The target is a globin domain-containing protein from Fulvivirga.

Target sequence: MEQTMEIGKITLVQNSYGRCLSSGKLLETFYENFLSSSRDVADKFRNTDFEQQRKLLRHGINLMIMYAAGNIAGQTGLKRIKESHSRGRMNIEPRFYALWKAALIKAIAEHDRDFNVEIKAAWNEVLDKGIVLITEGY

Starting minibinder sequence: SKEAFEAYLGEEDYAELFGYLSKSVLNWAKIYIGDPDVIRAFAKFLKKNGIDTDGLTKKQIEFLYAEFLDSLPPEIFDYLLSLFFQ

This is the structural model for those sequences.
């Protein structure tokens, strides 16, 4: 049975996300980290409009937090993302999500003034729950 | 694509779509959606389905947003939401 995260851990992540977004540079930093992590990743983004891509990711991260909180909109959104990223569609291989998560955690560490081991653990738990759902059955 | 999304939104006035939302729904959307394009698409969905947005509870908004996300054609969904873009 799938378990929702503790409310306190969700609050830590929501507050951390708000602090990171206030810098205005979180998602730019994320893409710098992500694209430099692998040539395969960089190749997938060769023709990307990153201004648009950052808006998509911001909303996607909100859906992941909502999913970890047990929110029905988060569940619906991530199931649609799972379909979009599936083998028959965009075909985003599970190995790329490890690079994605690492790049995001690194960006959060750089942009959250209050970053600590508890916030890092809470973010990892949120992101892992979403990644498990999205990659399940790949 | 941008073209498909603009066709999906149609020619309705942006102010009219945002004005359809009650203050509570708009505030919720600013926090959890953020992207004005997605908020407009959500407002269009609510208006098309005749939803009175006054007095909606947080749970009702969450349910309606889930219904909205589920209603999107694949090409529109992919334009509005992705962890990756190809």
């Amino acid at each position: 049975m799938e378990q929702t995260m503790e409310i306190g851990k969700i609050t830590l992540v929501q507050n951390s996300y708000g602090r990171c977004l206030s810098s205005g540079k979180l998602l730019e930093t994320f893409y710098e980290n992500f694209l430099s992590s692998s040539r395969d990743v960089a190749d997938k983004f060769r023709n990307t409009d990153f201004e648009q891509q950052r808006k998509l990711l911001r909303h996607g991260i909100n859906l992941m937090i909502m999913y970890a909180a047990g929110n029905i909109a988060g569940q619906t959104g991530l199931k649609r993302i799972k379909e979009s990223h599936s083998r028959g569609r965009m075909n985003i291989e599970p190995r790329f999500y490890a690079l994605w998560k690492a790049a995001l955690i690194k960006a959060i560490a750089e942009h959250d003034r209050d970053f600590n081991v508890e916030i890092k653990a809470a973010w990892n738990e949120v992101l892992d729950k979403g990644i498990v759902l999205i990659t399940e059955g790949y | 694509s941008k073209e498909a999304f603009e066709a999906y939104l149609g020619e309705e006035d942006y102010a009219e779509l945002f004005g359809y939302l009650s203050k509570s729904v708009l505030n919720w959307a600013k926090i959890y959606i953020g992207d004005p394009d997605v908020i407009r698409a959500f407002a269009k969905f609510l208006k098309k389905n005749g939803i009175d947005t006054d007095g909606l509870t947080k749970k009702q908004i969450e349910f309606l947003y889930a219904e909205f996300l589920d209603s999107l054609p694949p090409e529109i969904f992919d334009y509005l939401l992705s962890l990756f873009f190809q």

All structures and effects here come from computing and comparing predicted complexes, and none is measured.

The first mutant changes the binder's phenylalanine 84 to tyrosine. This loop residue nestles among the target's Phe34, Phe45, His85, Ile92, Phe96, Tyr97 and Trp100, and shares a backbone hydrogen bond with His85. The predicted effect on binding is unfavorable, so the starting design remains the current lead. Tyrosine gives up that cluster and rests against target Leu56. Its added hydroxyl is probably hard to accommodate in such a crowded, largely nonpolar pocket.

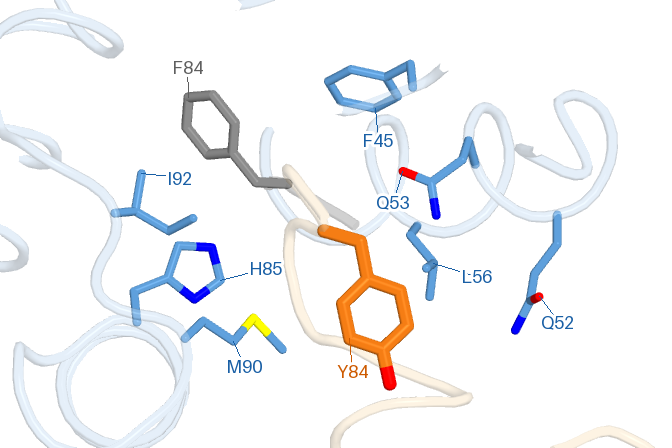
Phenylalanine 84 (gray) to tyrosine (orange), with target residues in blue, including Phe45, Leu56, His85 and Ile92. Dashes in these pictures mark polar contacts in a single prediction; some don't hold up in repeat predictions, and the text doesn't count them.

In the binder's helix 6, the next swap is tyrosine 79 to tryptophan, where the old residue has a backbone hydrogen bond with target Gln52. The mutant shows essentially unchanged predicted binding and is not kept. Tryptophan leans on Gln52 instead, and binder Asp78 loses its hydrogen bond to target Ser84. The added packing may roughly offset what is lost.

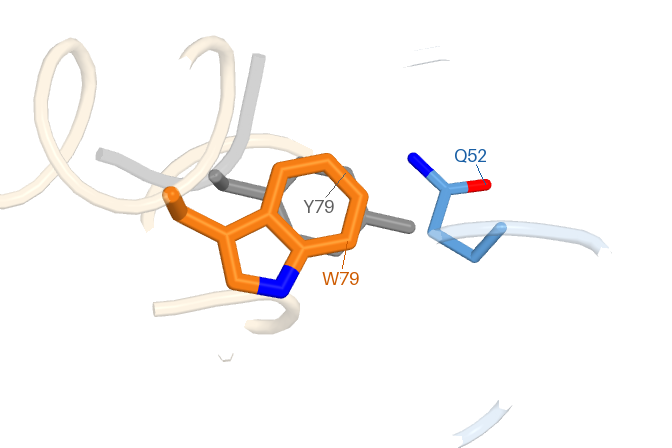
Tyrosine 79 to tryptophan, beside target Gln52.

Phenylalanine 84 to histidine returns to the binder ring held in the target's aromatic pocket. The modelled affinity about equals that of the current lead, and phenylalanine stays. Histidine has backbone hydrogen bonds with target Gln53 and His85 and touches Met90, while binder Phe85 picks up target Phe34. Both histidine and tyrosine lose the original packing, so these replacement contacts may be why only histidine is tolerated.

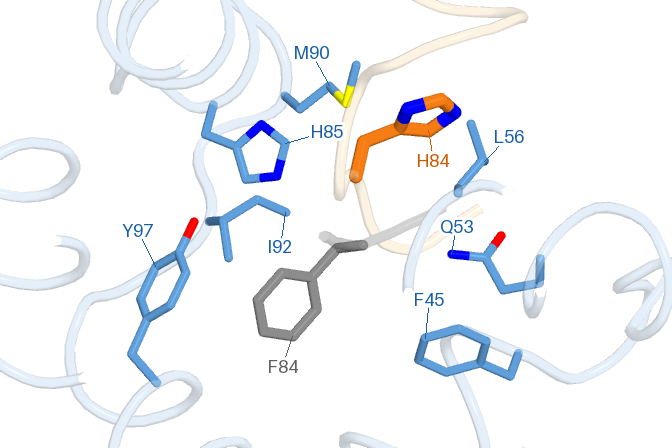
Phenylalanine 84 to histidine, with target Phe45, Gln53, His85 and Met90 among the residues shown.

Proline 73 to tryptophan alters the loop between binder helices 5 and 6, where the proline only grazes target Arg80. Following this swap, the binder is expected to bind far less tightly, and proline is retained. The mutant cannot be placed reliably on the target, so contacts offer no explanation. One possibility is that proline's restricted backbone sets the turn that positions helix 6.

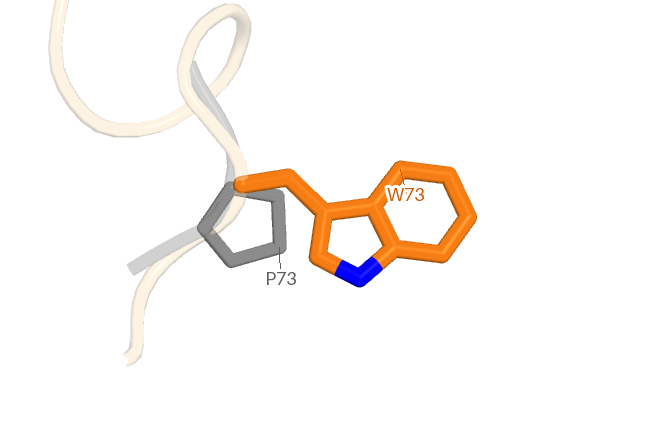
Proline 73 to tryptophan, with the mutant laid onto the earlier design's pose and no target residue near enough to draw.

Its neighbor in helix 6 changes next, proline 74 to leucine. This proline lies at the edge of contact with target Arg80 and Arg89. The computed call is neutral, and the current lead stands. Leucine reaches Arg89, but a hydrocarbon side chain cannot pair with the charge of either arginine, which may be why the contact adds so little.

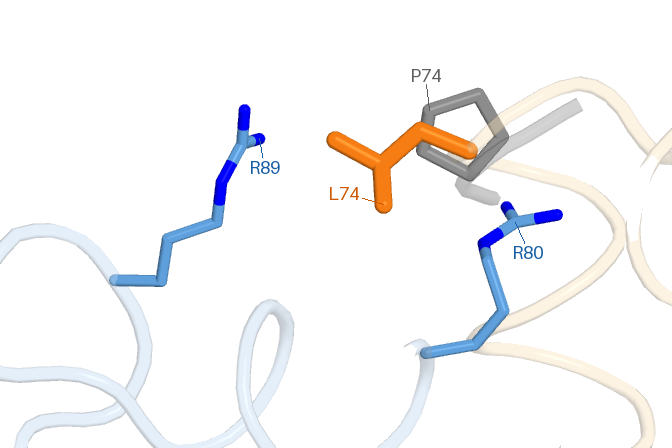
Proline 74 to leucine, near target Arg80 and Arg89.

Alanine 66 to arginine replaces a small residue in binder helix 5 that fits against target Ile72, Ala73 and Thr76. The mutant shows reduced predicted binding and is set aside. Arginine keeps Ile72 and hydrogen bonds to target Gln75, but loses Ala73 and Thr76, and binder Tyr65 no longer bonds to target His59. The long side chain likely disturbs a close fit that a methyl group allows.

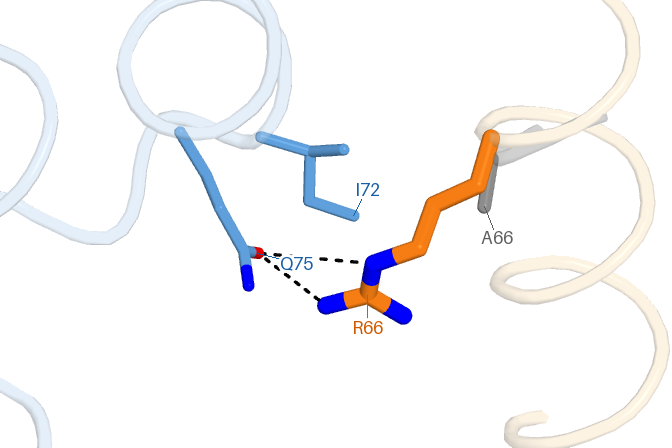
Alanine 66 to arginine, with the old binder laid onto the new pose beside target Ile72 and Gln75.

Leucine 81 to phenylalanine changes a residue of binder helix 6 that rests on target His59 and Leu63. The predicted affinity far exceeds that of the current lead, and this mutant takes its place. The ring keeps both contacts and extends to target Ile81. Binder Asp35 now hydrogen bonds to target His59, while binder Tyr65 gives up that role and settles on target Met66. A broader, flatter side chain seems to fill this nonpolar patch better and may help seat the surrounding residues.

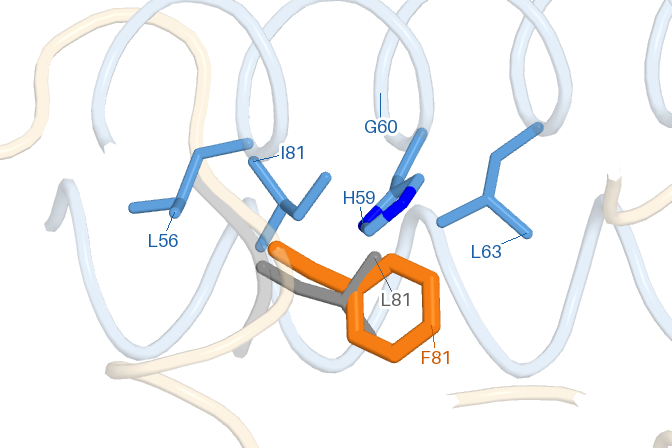
Leucine 81 to phenylalanine, among target Leu56, His59, Gly60, Leu63 and Ile81.

With Phe81 carried forward, the next swap is proline 74 to aspartate. In this background the proline makes only glancing contact with target Arg80. The resulting binder is expected to bind more tightly and becomes the current lead. Aspartate forms a salt bridge with Arg80, and binder Asp78 gains a hydrogen bond to target Ser84. Since leucine here was neutral in the earlier background, the benefit probably comes from the negative charge more than from removing proline.

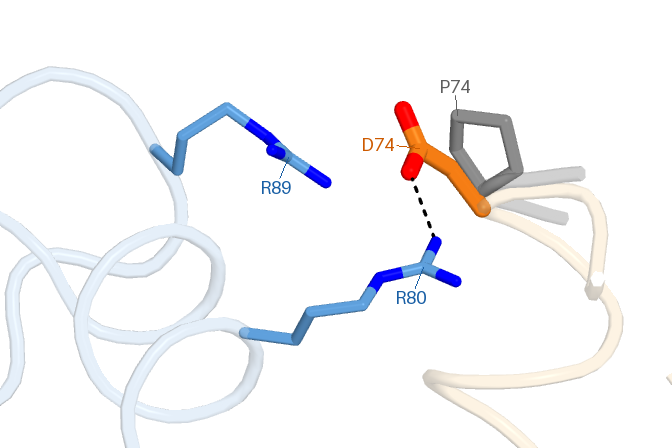
Proline 74 to aspartate, near target Arg80 and Arg89.

Aspartate 35 to tryptophan replaces the binder loop residue that now touches target His59 and hydrogen bonds to it. The predicted effect is strongly unfavorable, so aspartate stays. Tryptophan loses His59 and merely brushes target Asn62, while binder Tyr65 and Leu69 come away from target Met66 and Ala73, respectively. New hydrogen bonds appear elsewhere but apparently cannot make up for a short polar partner for His59 and the lost helix 5 packing.

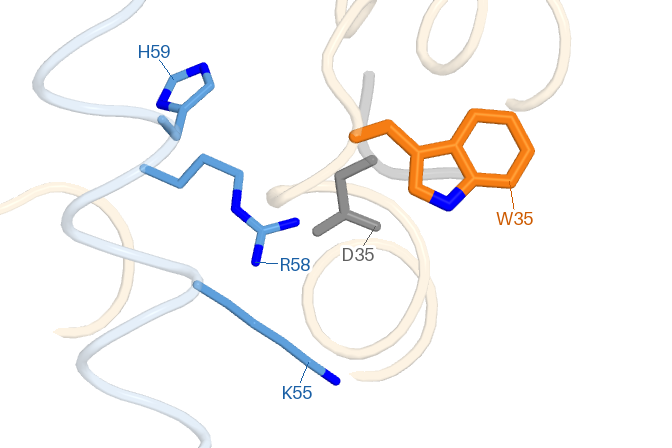
Aspartate 35 to tryptophan, with target Lys55, Arg58 and His59.

In binder helix 5, leucine 69 to isoleucine alters a residue that sits on target Ala73 and has a backbone hydrogen bond with Arg80. The mutant shows weaker modelled binding and is dropped. Isoleucine preserves the hydrogen bond but shifts its packing to target Thr76 and Gly77. The two side chains are the same size, so shape is the likely issue: branching next to the backbone may suit both this surface and the helix less well.

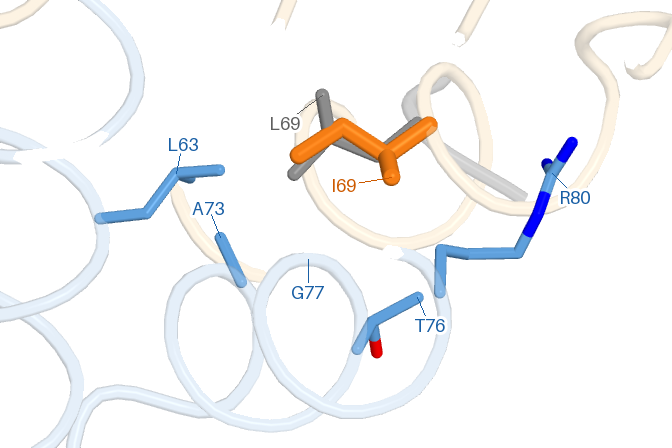
Leucine 69 to isoleucine, with target Leu63, Ala73, Thr76, Gly77 and Arg80.

Serine 82 to asparagine falls in the binder's terminal loop, where serine only skims target Leu57, Ser84, His85 and Met90. The computed affinity trails that of the current lead, which keeps serine. Asparagine lies against target Leu56, bonds to it backbone to backbone, and hydrogen bonds to His85. However, binder Asp78 and Tyr79 lose hydrogen bonds to target Ser84 and Gln52, respectively, although Tyr79 gains a backbone one. The local gains may come at the expense of how helix 6 sits.

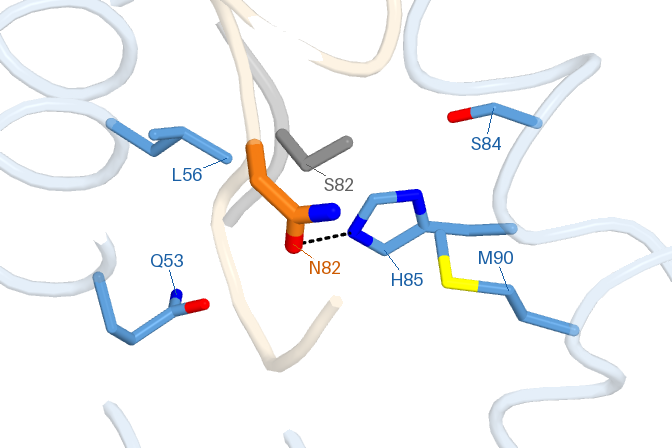
Serine 82 to asparagine, among target Gln53, Leu56, Ser84, His85 and Met90.

One residue along, leucine 83 to aspartate changes a binder side chain tucked against target Gly60, Met64, Ile81 and Trp100. Following this swap, the binder is predicted to hold the target less tightly, and leucine is retained. Aspartate leaves that pocket for contact with target Leu56 and a backbone hydrogen bond with Gln53, and binder Phe84 loses target Phe45. The cost of burying a charge among nonpolar residues plausibly drives the rearrangement.

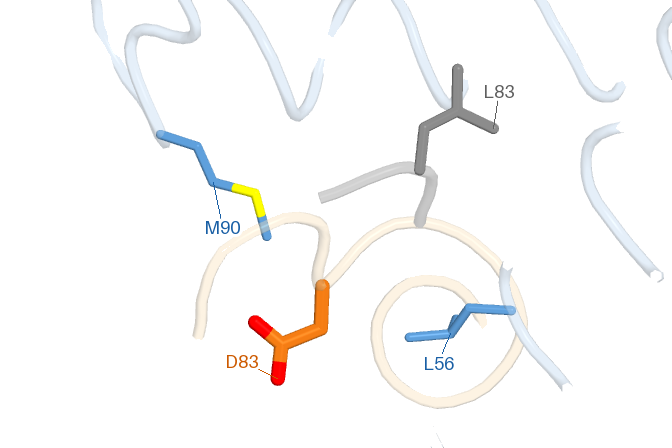
Leucine 83 to aspartate, with the old binder laid onto the new pose beside target Leu56 and Met90.

Aspartate 78 to tyrosine replaces a residue in binder helix 6 that hydrogen bonds to target Ser84 and forms a salt bridge with Arg89. The call on predicted binding is unfavorable, and the current lead is unchanged. Tyrosine lies against Ser84 but makes neither polar interaction. As at binder position 74, this arginine-bearing stretch of the target appears to prefer a carboxylate to uncharged bulk.

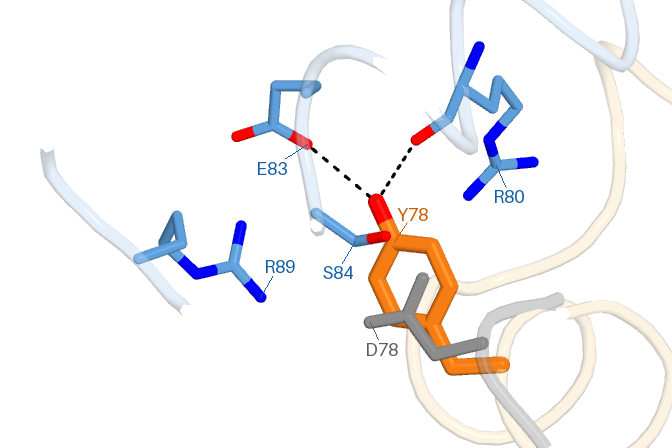
Aspartate 78 to tyrosine, with target Arg80, Glu83, Ser84 and Arg89.

Back in the terminal loop, phenylalanine 85 to proline changes a binder residue that contacts target Gln53 and Leu56 and has a backbone hydrogen bond with Thr48. The mutant shows improved predicted binding and becomes the current lead. Proline sits against target Phe45, while binder Leu83 gains a backbone hydrogen bond with target Gln53 and releases Gly60 and Met64. With contacts both gained and lost, the cause is uncertain, but proline may hold the loop in a shape that suits the site.

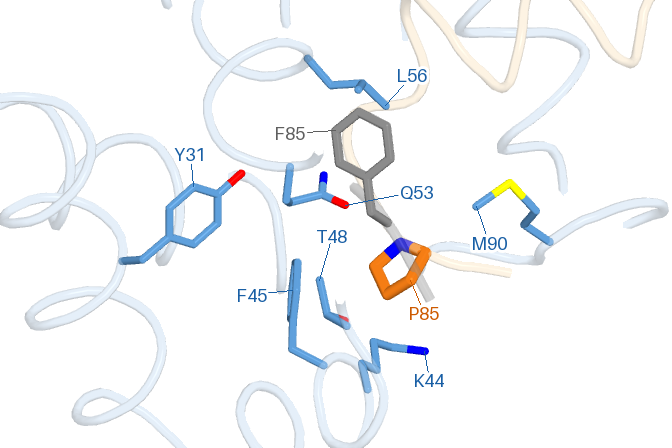
Phenylalanine 85 to proline, with target Phe45, Thr48, Gln53 and Leu56 among the residues shown.

Serine 71 to tryptophan comes at the end of binder helix 5, where serine has only marginal contact with target Arg80. The expected affinity roughly matches that of the current lead, and the swap is not adopted. Tryptophan engages Arg80 just as faintly. The position probably faces mostly toward solvent, where extra bulk matters little.

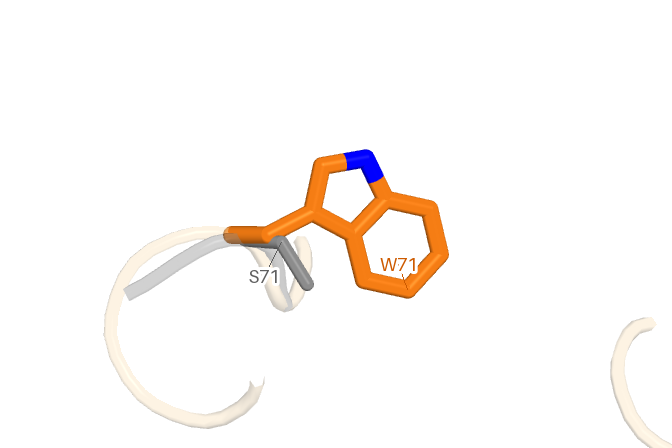
Serine 71 to tryptophan, with no target residue near enough to draw.

Leucine 80 to tyrosine alters a residue in binder helix 6 that shares a backbone hydrogen bond with target His59. With this swap, the binder is expected to bind less tightly, so leucine stays. Tyrosine loses the bond and only grazes target Leu56 and His59. Although the bond involves backbone, a larger side chain could break it by nudging the helix out of position.

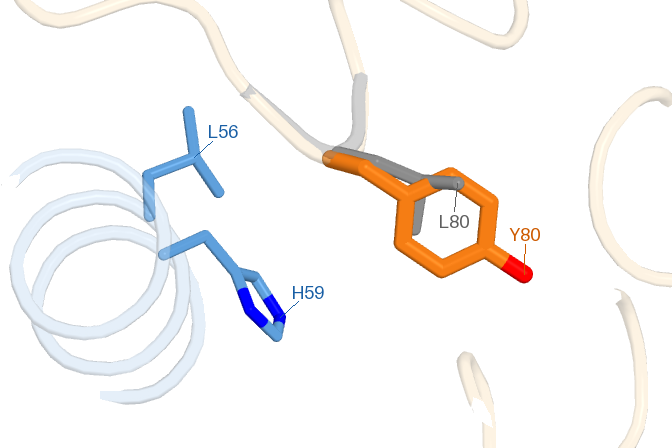
Leucine 80 to tyrosine, near target Leu56 and His59.

Proline 85 to valine revisits the binder loop residue that now rests on target Phe45. The modelled effect on binding is unfavorable, and proline is kept. Valine scarcely reaches target Phe45, Thr48 or Gln53, although binder Leu83 recovers its contacts with target Gly60 and Met64. A small nonpolar side chain therefore seems insufficient, which supports the idea that proline's ring or backbone constraint matters.

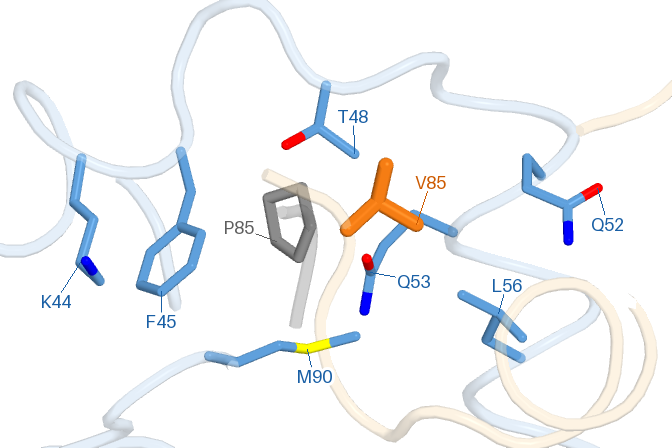
Proline 85 to valine, with target Lys44, Phe45, Thr48 and Gln53 among the residues shown.

Phenylalanine 81 to methionine replaces the binder ring lying on target His59 and Leu63. The predicted affinity falls below that of the current lead, which retains phenylalanine. Methionine keeps His59 but loses Leu63, and binder Asp35 lets go of His59. Together with the leucine comparison, this suggests that a rigid aromatic ring fills the site and supports the Asp35 contact better than an aliphatic chain does.

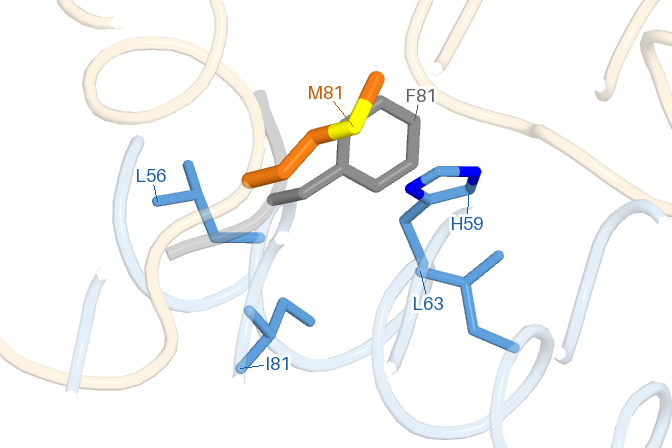
Phenylalanine 81 to methionine, among target Leu56, His59, Leu63 and Ile81.

Aspartate 70 to lysine reverses a charge in binder helix 5, on the fringe of target Thr76 and Arg80. The computed call is neutral, and aspartate remains. Lysine comes to rest against Thr76. The aspartate has no salt bridge to lose, which may explain why charge matters so little here despite the nearby arginine.

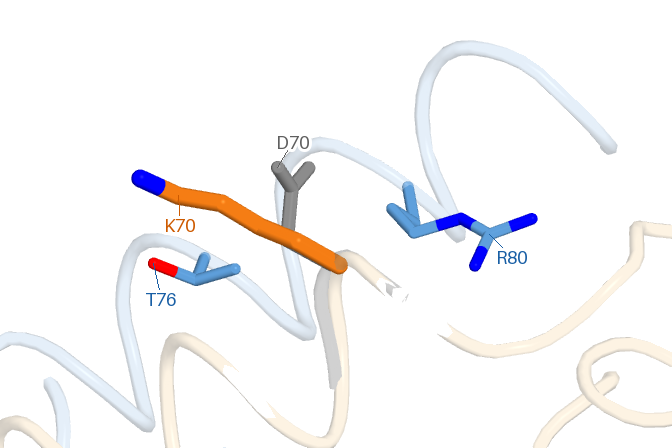
Aspartate 70 to lysine, near target Thr76 and Arg80.

The best design overall carries leucine 81 to phenylalanine, proline 74 to aspartate and phenylalanine 85 to proline. It is predicted to bind far better than the starting design, and its interface is modelled with confidence.

Final minibinder sequence: SKEAFEAYLGEEDYAELFGYLSKSVLNWAKIYIGDPDVIRAFAKFLKKNGIDTDGLTKKQIEFLYAEFLDSLPDEIFDYLFSLFPQ

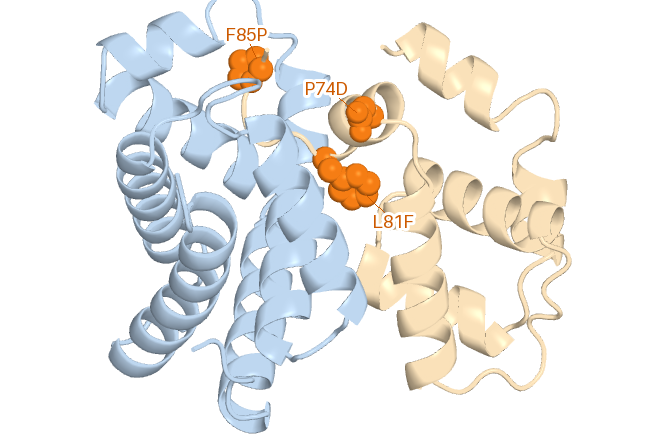
The whole final complex, with the target in pale blue, the binder in pale orange and the side chains that differ from the start as orange spheres.

Against this target, the predictions favor a binder anchored by nonpolar side chains on helix 6 and the loop after it. Binder position 81 does best with an aromatic ring against target His59 and Leu63, and position 83 with a hydrophobic side chain near target Ile81. Phenylalanine at binder position 84 fills the pocket lined by target Phe34, Phe45, Ile92, Phe96 and Tyr97, though histidine fares about as well through different contacts. Proline is the preferred residue at binder position 85, against target Phe45.

Around that core, the predictions favor short acidic side chains with definite partners: binder Asp74 with target Arg80, and binder Asp35 with target His59. Binder Asp78 is also preferred to tyrosine near target Ser84 and Arg89, although those contacts are not evident in the final complex. On helix 5, a small Ala66 and a leucine at 69 maintain the fit around target Ala73.

The swaps to avoid most, by predicted binding, are tryptophan at binder positions 35 and 73, even though Pro73 hardly meets the target. The predictions also disfavor a buried carboxylate at binder position 83, arginine at 66, asparagine at 82, and tyrosine at 80 or 84. Binder positions 70, 71 and 79 each accept the one swap tried without a clear change, so they appear to leave the most freedom.